Designing a minibinder against an Actinomyces DivIVA domain-containing protein

The target is a DivIVA domain-containing protein from Actinomyces, possibly a single domain of it.

Target sequence: MTNDDRTPIAPVPELPPVTREPPAVALTASSTRAQSFAVVRFRQGYRVQDVDRLMNEAATTLAAWEAAGAGAATTAGAVTAAGSAVPAGVSLQSRQVSDVLFPTTMFRPGYDQEEVDEFLDEVARTLRTWENWA

Starting binder sequence: SLSPEDLEEAKRRIRALLEILFAIAKAAQYQRERLFRRNVERFQDLVAAGLSPEEAIRRVEAYIEELIEEYRRLAQ

Predicted complex (target, then binder):
Amino acid sequence: MTNDDRTPIAPVPELPPVTREPPAVALTASSTRAQSFAVVRFRQGYRVQDVDRLMNEAATTLAAWEAAGAGAATTAGAVTAAGSAVPAGVSLQSRQVSDVLFPTTMFRPGYDQEEVDEFLDEVARTLRTWENWA
Amino acid sequence: SLSPEDLEEAKRRIRALLEILFAIAKAAQYQRERLFRRNVERFQDLVAAGLSPEEAIRRVEAYIEELIEEYRRLAQ
């Protein structure tokens, strides 16, 4: 009597790749670093070093988000901390940008307040979009 | 829903903390009015999202207290 010991073929489930597309955003780390503002001398402006410091922090934060987005989009199934963690290097929140207070200056060159405010509104929106994506 | 008394109480508490912040940060009048408006709106949004007025104002106060501490460190 022969034993025909066949292992049943179990179907291996094919899981679709898990990809998570990053959001479409108007600002990038690169465009934020490239942003400039009119300098004013005969009316009130924002103190240059404080705006520049915030802009550097914004660009660094956007770069961290962009890296997280690129990793999530290109590594199907490699979502190890899916949607739960703020990426390393994110140091600036949308709320902080919206409420920032700059010292003003009149007797030294400063950045035009309207141009800075308008750009920072876009930064806050971009950061909010990333924060909602995460 | 939000009563007029709860709204006015929230405005008083927000203004009191923001005056501390504005003194530390030496904020311009334009910035003062902006932050007051935004923080009242945050309170109203939290109530609209289902929080009680007391819980909503405590969250806004905690946020403003964080700003106060941040600007205190910067002033040193």

All structures and binding effects described here are computed predictions, not measurements.

1. What does Y30R+L35T, in the binder's second helix, do to the starting design? Prediction: the variant ranks far better and becomes the working design. The starting binder cannot be placed reliably on the target, whereas now R30 lies against target Q113 and forms a salt bridge with target D117. T35 only grazes target L101. The new charge pair plausibly anchors the helix, although the two substitutions are not tested separately.

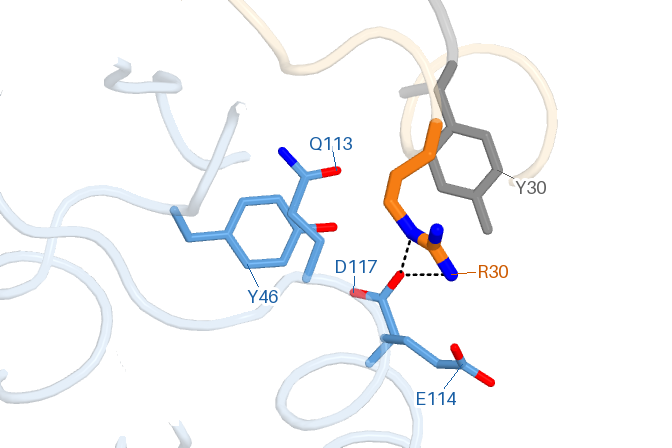
Y30R near target Y46, Q113, E114 and D117, with the old side chain gray, the new one orange and target residues blue. Here and below, any dashes link polar atoms that lie close in one sampled model; a bond that most other predictions lack is treated as absent in the text.

2. How does the binder fare with L17K+A28S, in its first helix and the following loop? Prediction: it ranks far worse, and neither substitution is kept. Position 17 has no lasting contact with the target either way. A28 rests against target Y46 and makes a backbone-to-backbone hydrogen bond with target F102; S28 instead bonds to target Q113. Binder Q31 also loses its bond to the target V100 backbone, while binder R34 gains contact with target D117. The loop may have shifted, though losing the leucine could also affect the binder's fold.

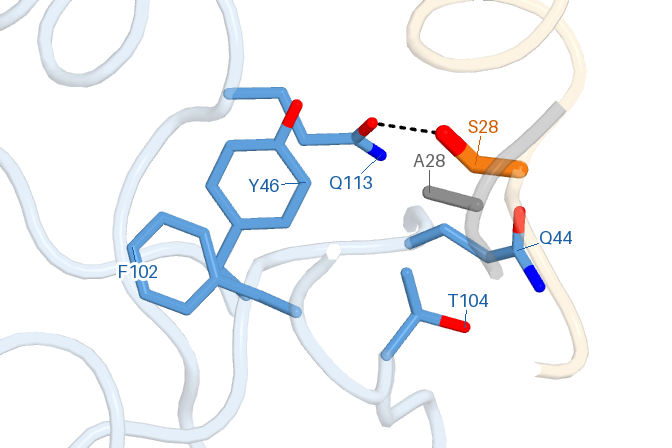
A28S with target Q44, Y46, F102, T104 and Q113.

3. What follows from R30L+R34N in the second helix? Prediction: a far worse ranking. Binder R30 and R34 form salt bridges with target D117 and D121, respectively, but L30 merely brushes D117 and N34 holds no contact. Binder A28 also leaves target Y46 and F102, and a new bridge from binder R38 to target D99 does not compensate. Neutral side chains appear poorly matched to this acidic stretch of target helix.

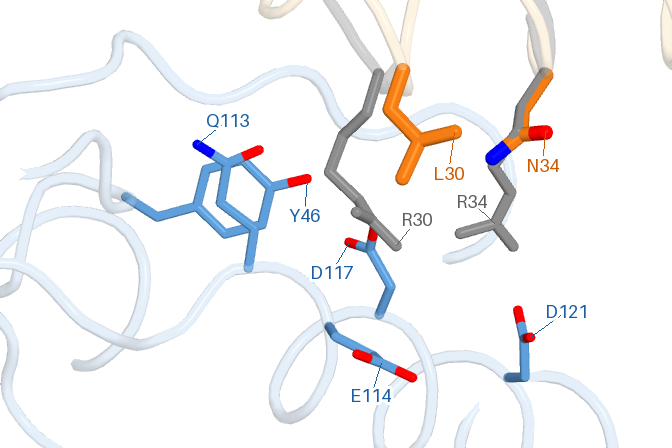
R30L+R34N with target Y46, Q113, E114, D117 and D121.

4. Where does F22Q+A28Q, in the first helix and the loop, leave the design? Prediction: it ranks far worse, with no dependable placement on the target. In the working design, binder F22 touches target L101 and binder A28 meets target Y46 and F102. Glutamine offers a poorer nonpolar surface than phenylalanine and needs more room than alanine, so either substitution could be responsible.

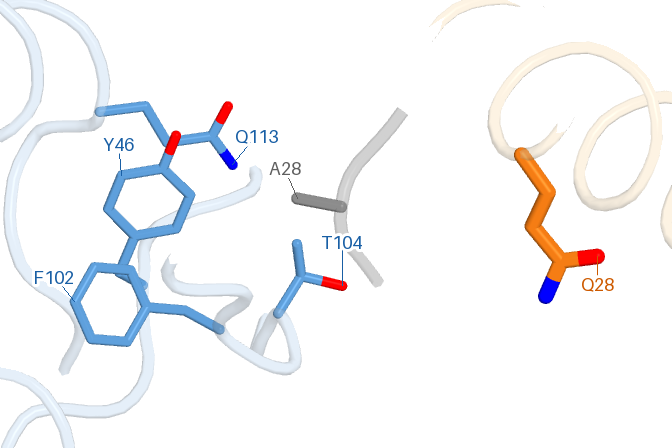
A28Q, superimposed on the working design's pose, with target Y46, F102, T104 and Q113.

5. What is the effect of A28T+R42M, in the loop and the second helix? Prediction: the result ranks far worse. T28 gives up the alanine's contacts and only skims target Q44 and Q113. M42 still lies against target R95, without the arginine's like-charge repulsion but also without its salt bridge to target D99. Binder R30 leaves target Q113, and binder Q31 loses its bond to target V100. New hydrogen bonds, from binder R34 to the target S98 and V100 backbone and from binder N39 to D99, suggest a rearranged interface with no net benefit.

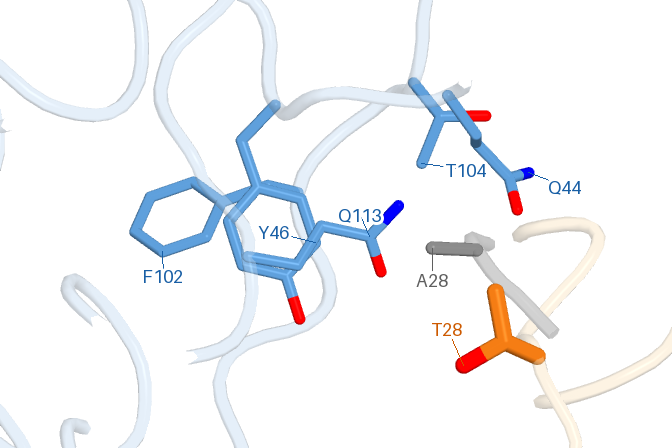
A28T with target Q44, Y46, F102, T104 and Q113.

6. How does R34Q+R38I, one turn apart on the second helix, compare? Prediction: this pair ranks far worse. Q34 has no regular partner in place of the salt bridge to target D121. R38 lies along target S98 and hydrogen-bonds to its backbone, while I38, whose side chain cannot donate a hydrogen bond, scarcely reaches it. The arginines' length and polar tips probably matter here.

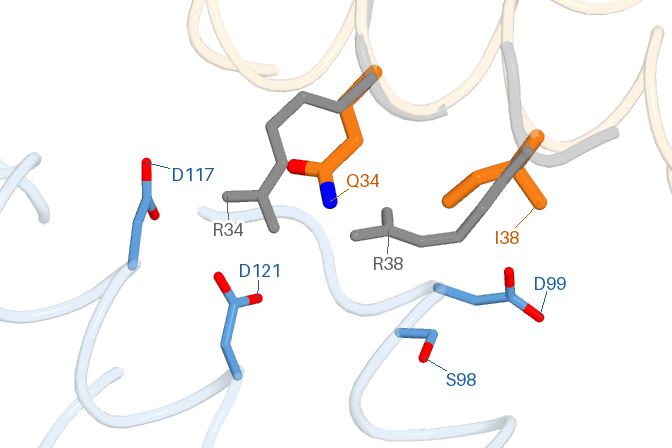
R34Q+R38I with target S98, D99, D117 and D121.

7. What happens with A25E+A27R, where the first helix runs into the loop? Prediction: the variant ranks far worse, and its position on the target becomes uncertain. Both binder alanines sit against target L101 in the working design. Long, charged side chains are likely to crowd that leucine and are costly to bury beside it.

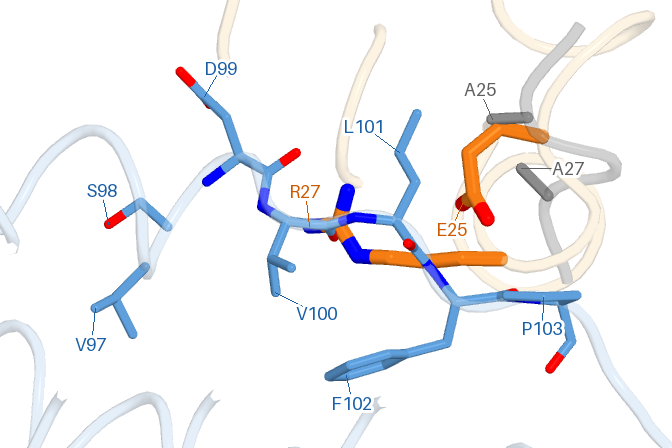
A25E+A27R, superimposed on the working design's pose, with target V97, S98, D99, V100, L101, F102 and P103.

8. What comes of R30E+R34E in the second helix? Prediction: it ranks far worse, and no clear binding arrangement emerges. The binder's arginines pair with target D117 and D121. Glutamates would put negative charge opposite those aspartates, so attraction presumably turns into repulsion.

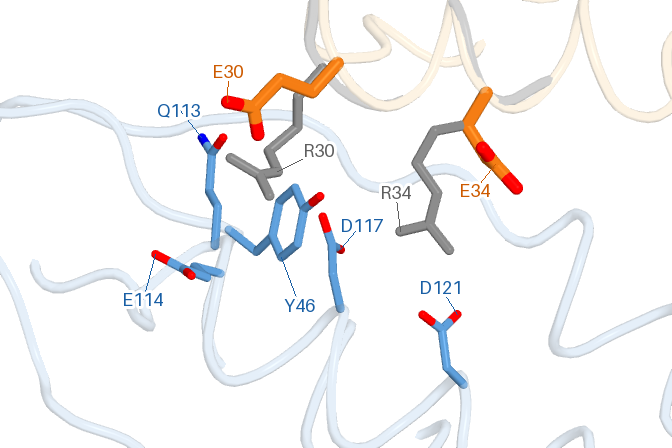
R30E+R34E, superimposed on the working design's pose, with target Y46, Q113, E114, D117 and D121.

9. How does the design respond to F22W+Y71R, in the first and third helices? Prediction: it ranks far worse. W22 loses the phenylalanine's contact with target L101, whereas R71, like the tyrosine, touches L101 and hydrogen-bonds to its backbone. Binder A28 parts from target Y46 and F102, and binder Q31 loses its bond to target V100. Binder T35 gains contact with target D99 and binder R38 bridges to target D121, to no overall advantage. Either substitution may distort the fit around L101.

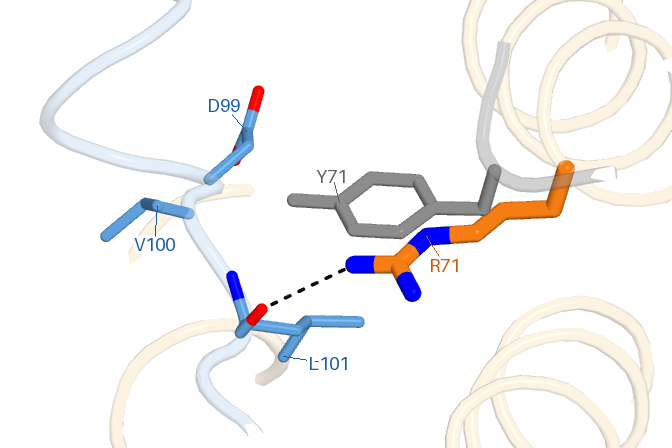
Y71R with target D99, V100 and L101.

10. What does R34E+Y71F, in the second and third helices, produce? Prediction: a variant that ranks far worse and cannot be docked with confidence. E34 puts an acid where the binder formed a salt bridge with target D121. F71 retains the ring that lay against target L101, but lacks the hydroxyl to bond with its backbone. Both changes could contribute.

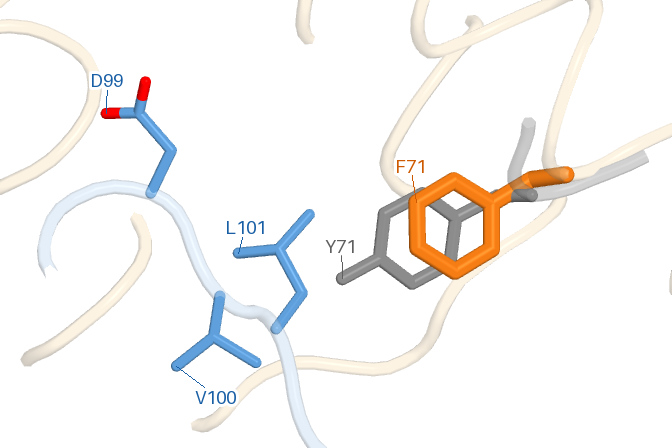
Y71F, superimposed on the working design's pose, with target D99, V100 and L101.

11. What about N39Q+E70K, also in the second and third helices? Prediction: this variant ranks better, and both substitutions enter the working design. N39 has no consistent target partner, but the longer Q39 hydrogen-bonds to target D99, and binder R38 gains a salt bridge to the same aspartate. Position 70 makes no sustained contact before or after, though lysine makes the binder more positive, which may suit an acidic site. The gain cannot be assigned to either substitution alone.

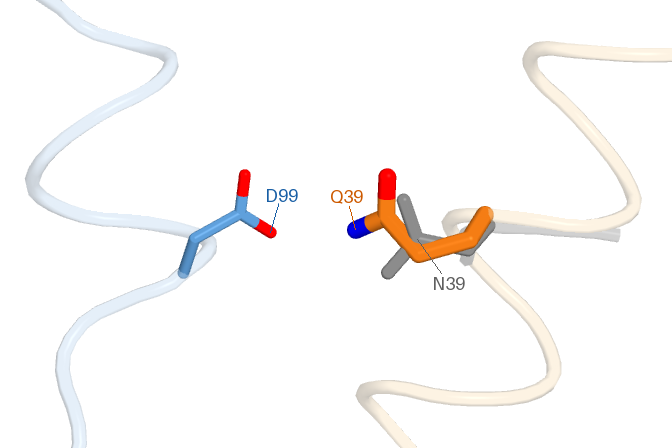
N39Q with target D99.

12. How does A28S+R42M, in the loop and the second helix, affect this working design? Prediction: it ranks far worse. S28 just grazes target T104, without the alanine's hold on target Y46 and F102. M42 removes the like charge beside target R95 but also most of the contact. Binder R30 leaves target Y46 and Q113, and binder Q31 loses its bond to target V100. As in variants 2 and 5, the losses near position 28 suggest little tolerance for anything beyond alanine.

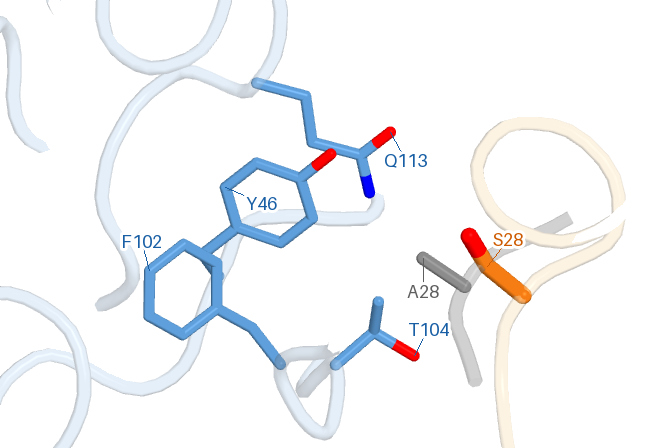
A28S with target Y46, F102, T104 and Q113.

13. What results from Q31T+R42N in the second helix? Prediction: the design ranks worse. Binder Q31 fits against target Y46 and L101 and hydrogen-bonds to the backbone of target V100 and F102; T31 has only a hydrogen bond to Y46. N42 drops the contact with target R95. Binder A28 loses Y46 and F102, and binder R30 trades Y46 for target E114. Threonine is probably too short to reach the backbone as glutamine does, although position 42 may share the cost.

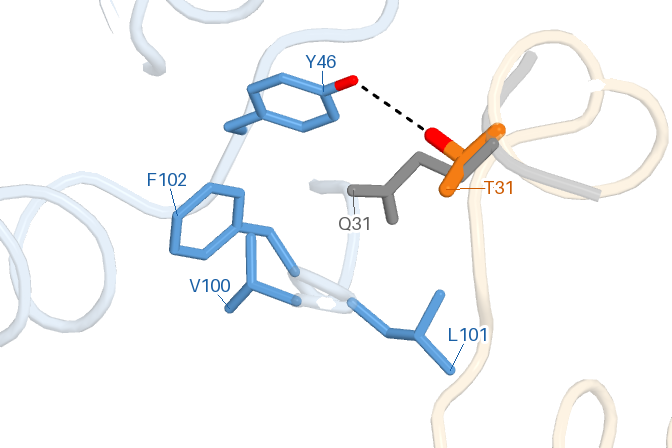
Q31T with target Y46, V100, L101 and F102.

14. Where does Y63N+Y71F, in the third helix, place? Prediction: it ranks far worse. N63 keeps the hydrogen bond to target D99 but loses the ring's contact with that residue and target R95. F71 still touches target L101 without bonding to its backbone. Binder A27 leaves L101 and binder A28 leaves target Y46 and F102, while binder R30 and L67 pick up target E114 and D99, respectively. Each tyrosine seems useful for combining a broad ring with a hydrogen-bonding tip.

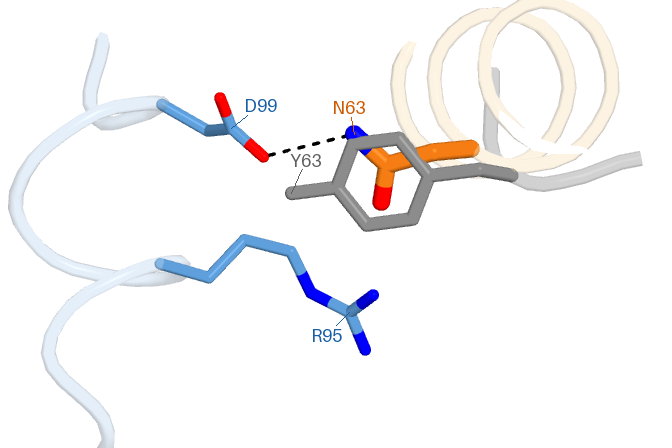
Y63N with target R95 and D99.

15. What does L21Q+R30K, in the first and second helices, do? Prediction: the variant ranks worse. Q21 still touches target L101, though with a more polar side chain. K30 preserves the salt bridge to target D117 and the contact with target Q113, but not the contact with target Y46. Binder Q39 also loses its bond to target D99. Keeping the positive charge may explain why the setback is smaller than with leucine or glutamate at 30, but the accompanying substitutions differ.

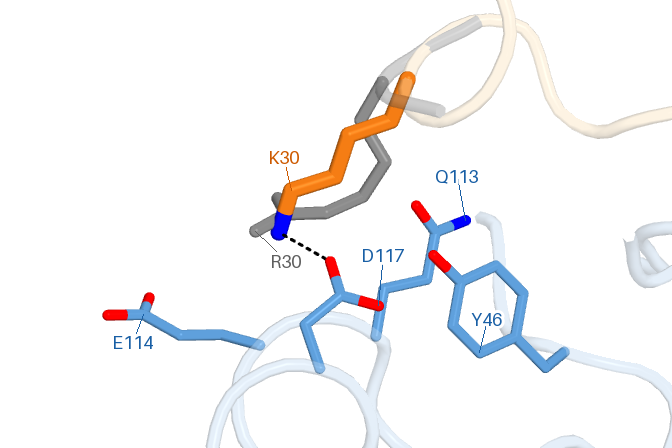
R30K with target Y46, Q113, E114 and D117.

16. How does Q31R+R38E, in the second helix, turn out? Prediction: it ranks far worse, leaving the binder without a well-defined position. Arginine may be too large for the space where binder Q31 bonds to the target V100 and F102 backbone. Binder R38 lies against target S98 and pairs with target D99, which a glutamate would be expected to repel.

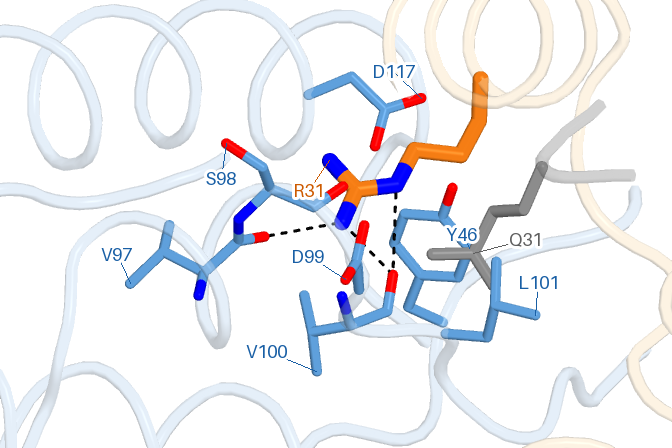
Q31R, superimposed on the working design's pose, with target Y46, V97, S98, D99, V100, L101 and D117.

17. What is the outcome of T35L+Q39T, in the same helix? Prediction: it ranks better and takes over as the working design. Where T35 hardly reaches target L101, the restored leucine sits against both L101 and target D99. Binder Q31 gains contact with target F102, while binder R30 loses target Y46. T39 gives up the hydrogen bond to D99, so that bond is evidently dispensable. Fuller nonpolar packing at 35 is a plausible source of the gain, though it is not tested alone.

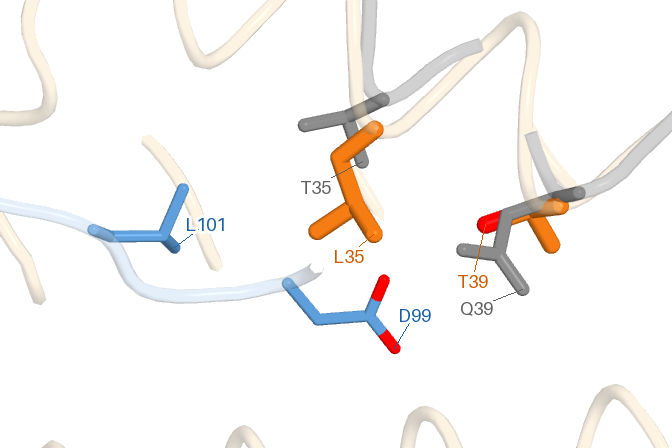
T35L+Q39T with target D99 and L101.

18. How does Q31A+Y63L, in the second and third helices, perform? Prediction: the ranking is far worse, with no trustworthy model of the complex. Alanine lacks the amide with which binder Q31 bonds to the target V100 and F102 backbone, and offers less surface to target Y46, L101 and F102. Leucine cannot reproduce the bond from binder Y63 to target D99, and replaces the ring beside target R95. Losing both polar anchors probably undermines the fit.

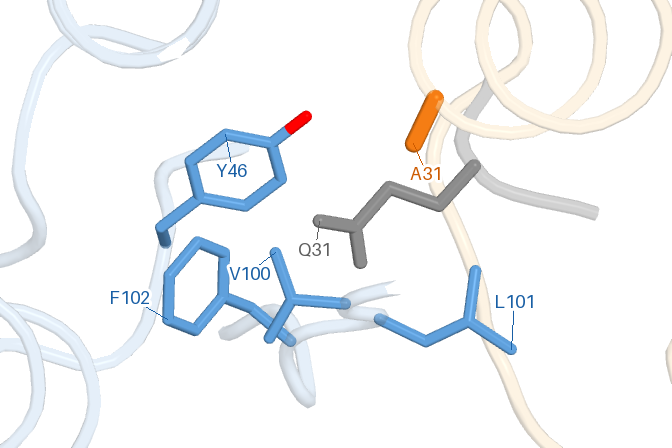
Q31A, superimposed on the working design's pose, with target Y46, V100, L101 and F102.

19. What follows from A28M+R30Y, in the loop and the second helix? Prediction: it ranks far worse, and the binder finds no reliable placement. Methionine adds bulk where binder A28 meets target Y46 and F102. Tyrosine cannot form the salt bridge from binder R30 to target D117. The starting design, also with Y30, is similarly unsettled, which supports a role for the arginine without clearing A28M.

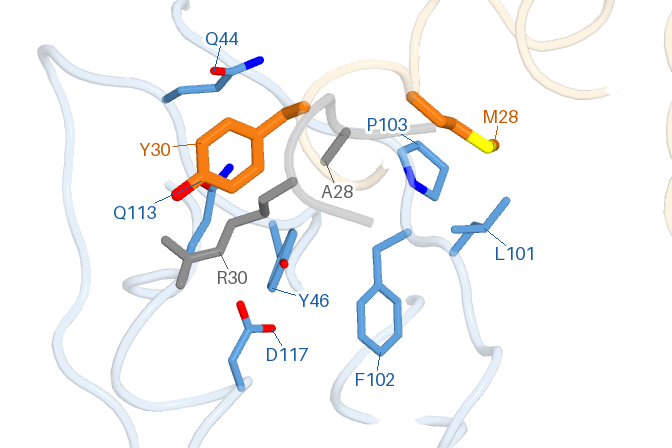
A28M+R30Y, superimposed on the working design's pose, with target Q44, Y46, L101, F102, P103, Q113 and D117.

The best design overall is variant 17, which differs from the start by Y30R+N39T+E70K. It ranks far better than the start and has a confidently predicted interface.

Final binder sequence: SLSPEDLEEAKRRIRALLEILFAIAKAAQRQRERLFRRTVERFQDLVAAGLSPEEAIRRVEAYIEELIEKYRRLAQ

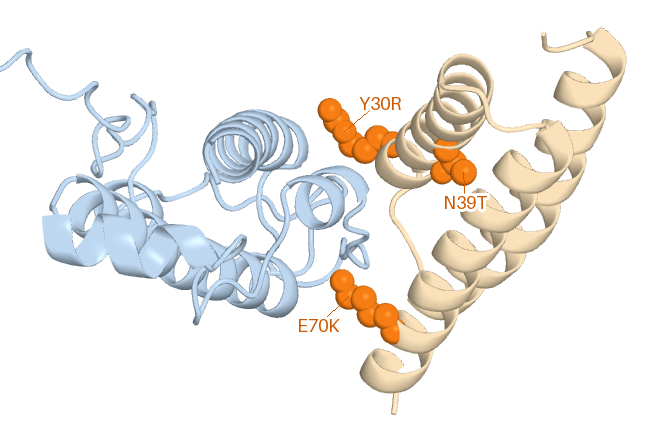
The final complex, with the target pale blue, the binder pale orange and side chains that differ from the start shown as orange spheres.

What does this target want from a binder? Since substitutions come in pairs, individual preferences are inferences. The predictions favor a largely nonpolar cradle around target L101, built from binder L21, F22, A25, A27 and L35 and completed by Y71, which also bonds to the L101 backbone. They favor alanine at binder position 28, close against target Y46 and F102, and glutamine at 31, which bonds to the target V100 and F102 backbone.

Around this core, the predictions favor binder arginines at 30, 34 and 38, paired with target D117, D121 and D99, respectively, and a tyrosine at 63 that covers target R95 and bonds to D99. Binder R42 stays beside R95 despite their like charges, and no variant replacing it improves. Binder positions 39 and 70 need no direct contact.

The changes to avoid, on these predictions, are neutral or acidic replacements for the three salt-bridging arginines, anything larger than alanine at 28, long charged side chains at 25 and 27, and replacements that sacrifice the fit or hydrogen bonds of F22, Q31, Y63 or Y71.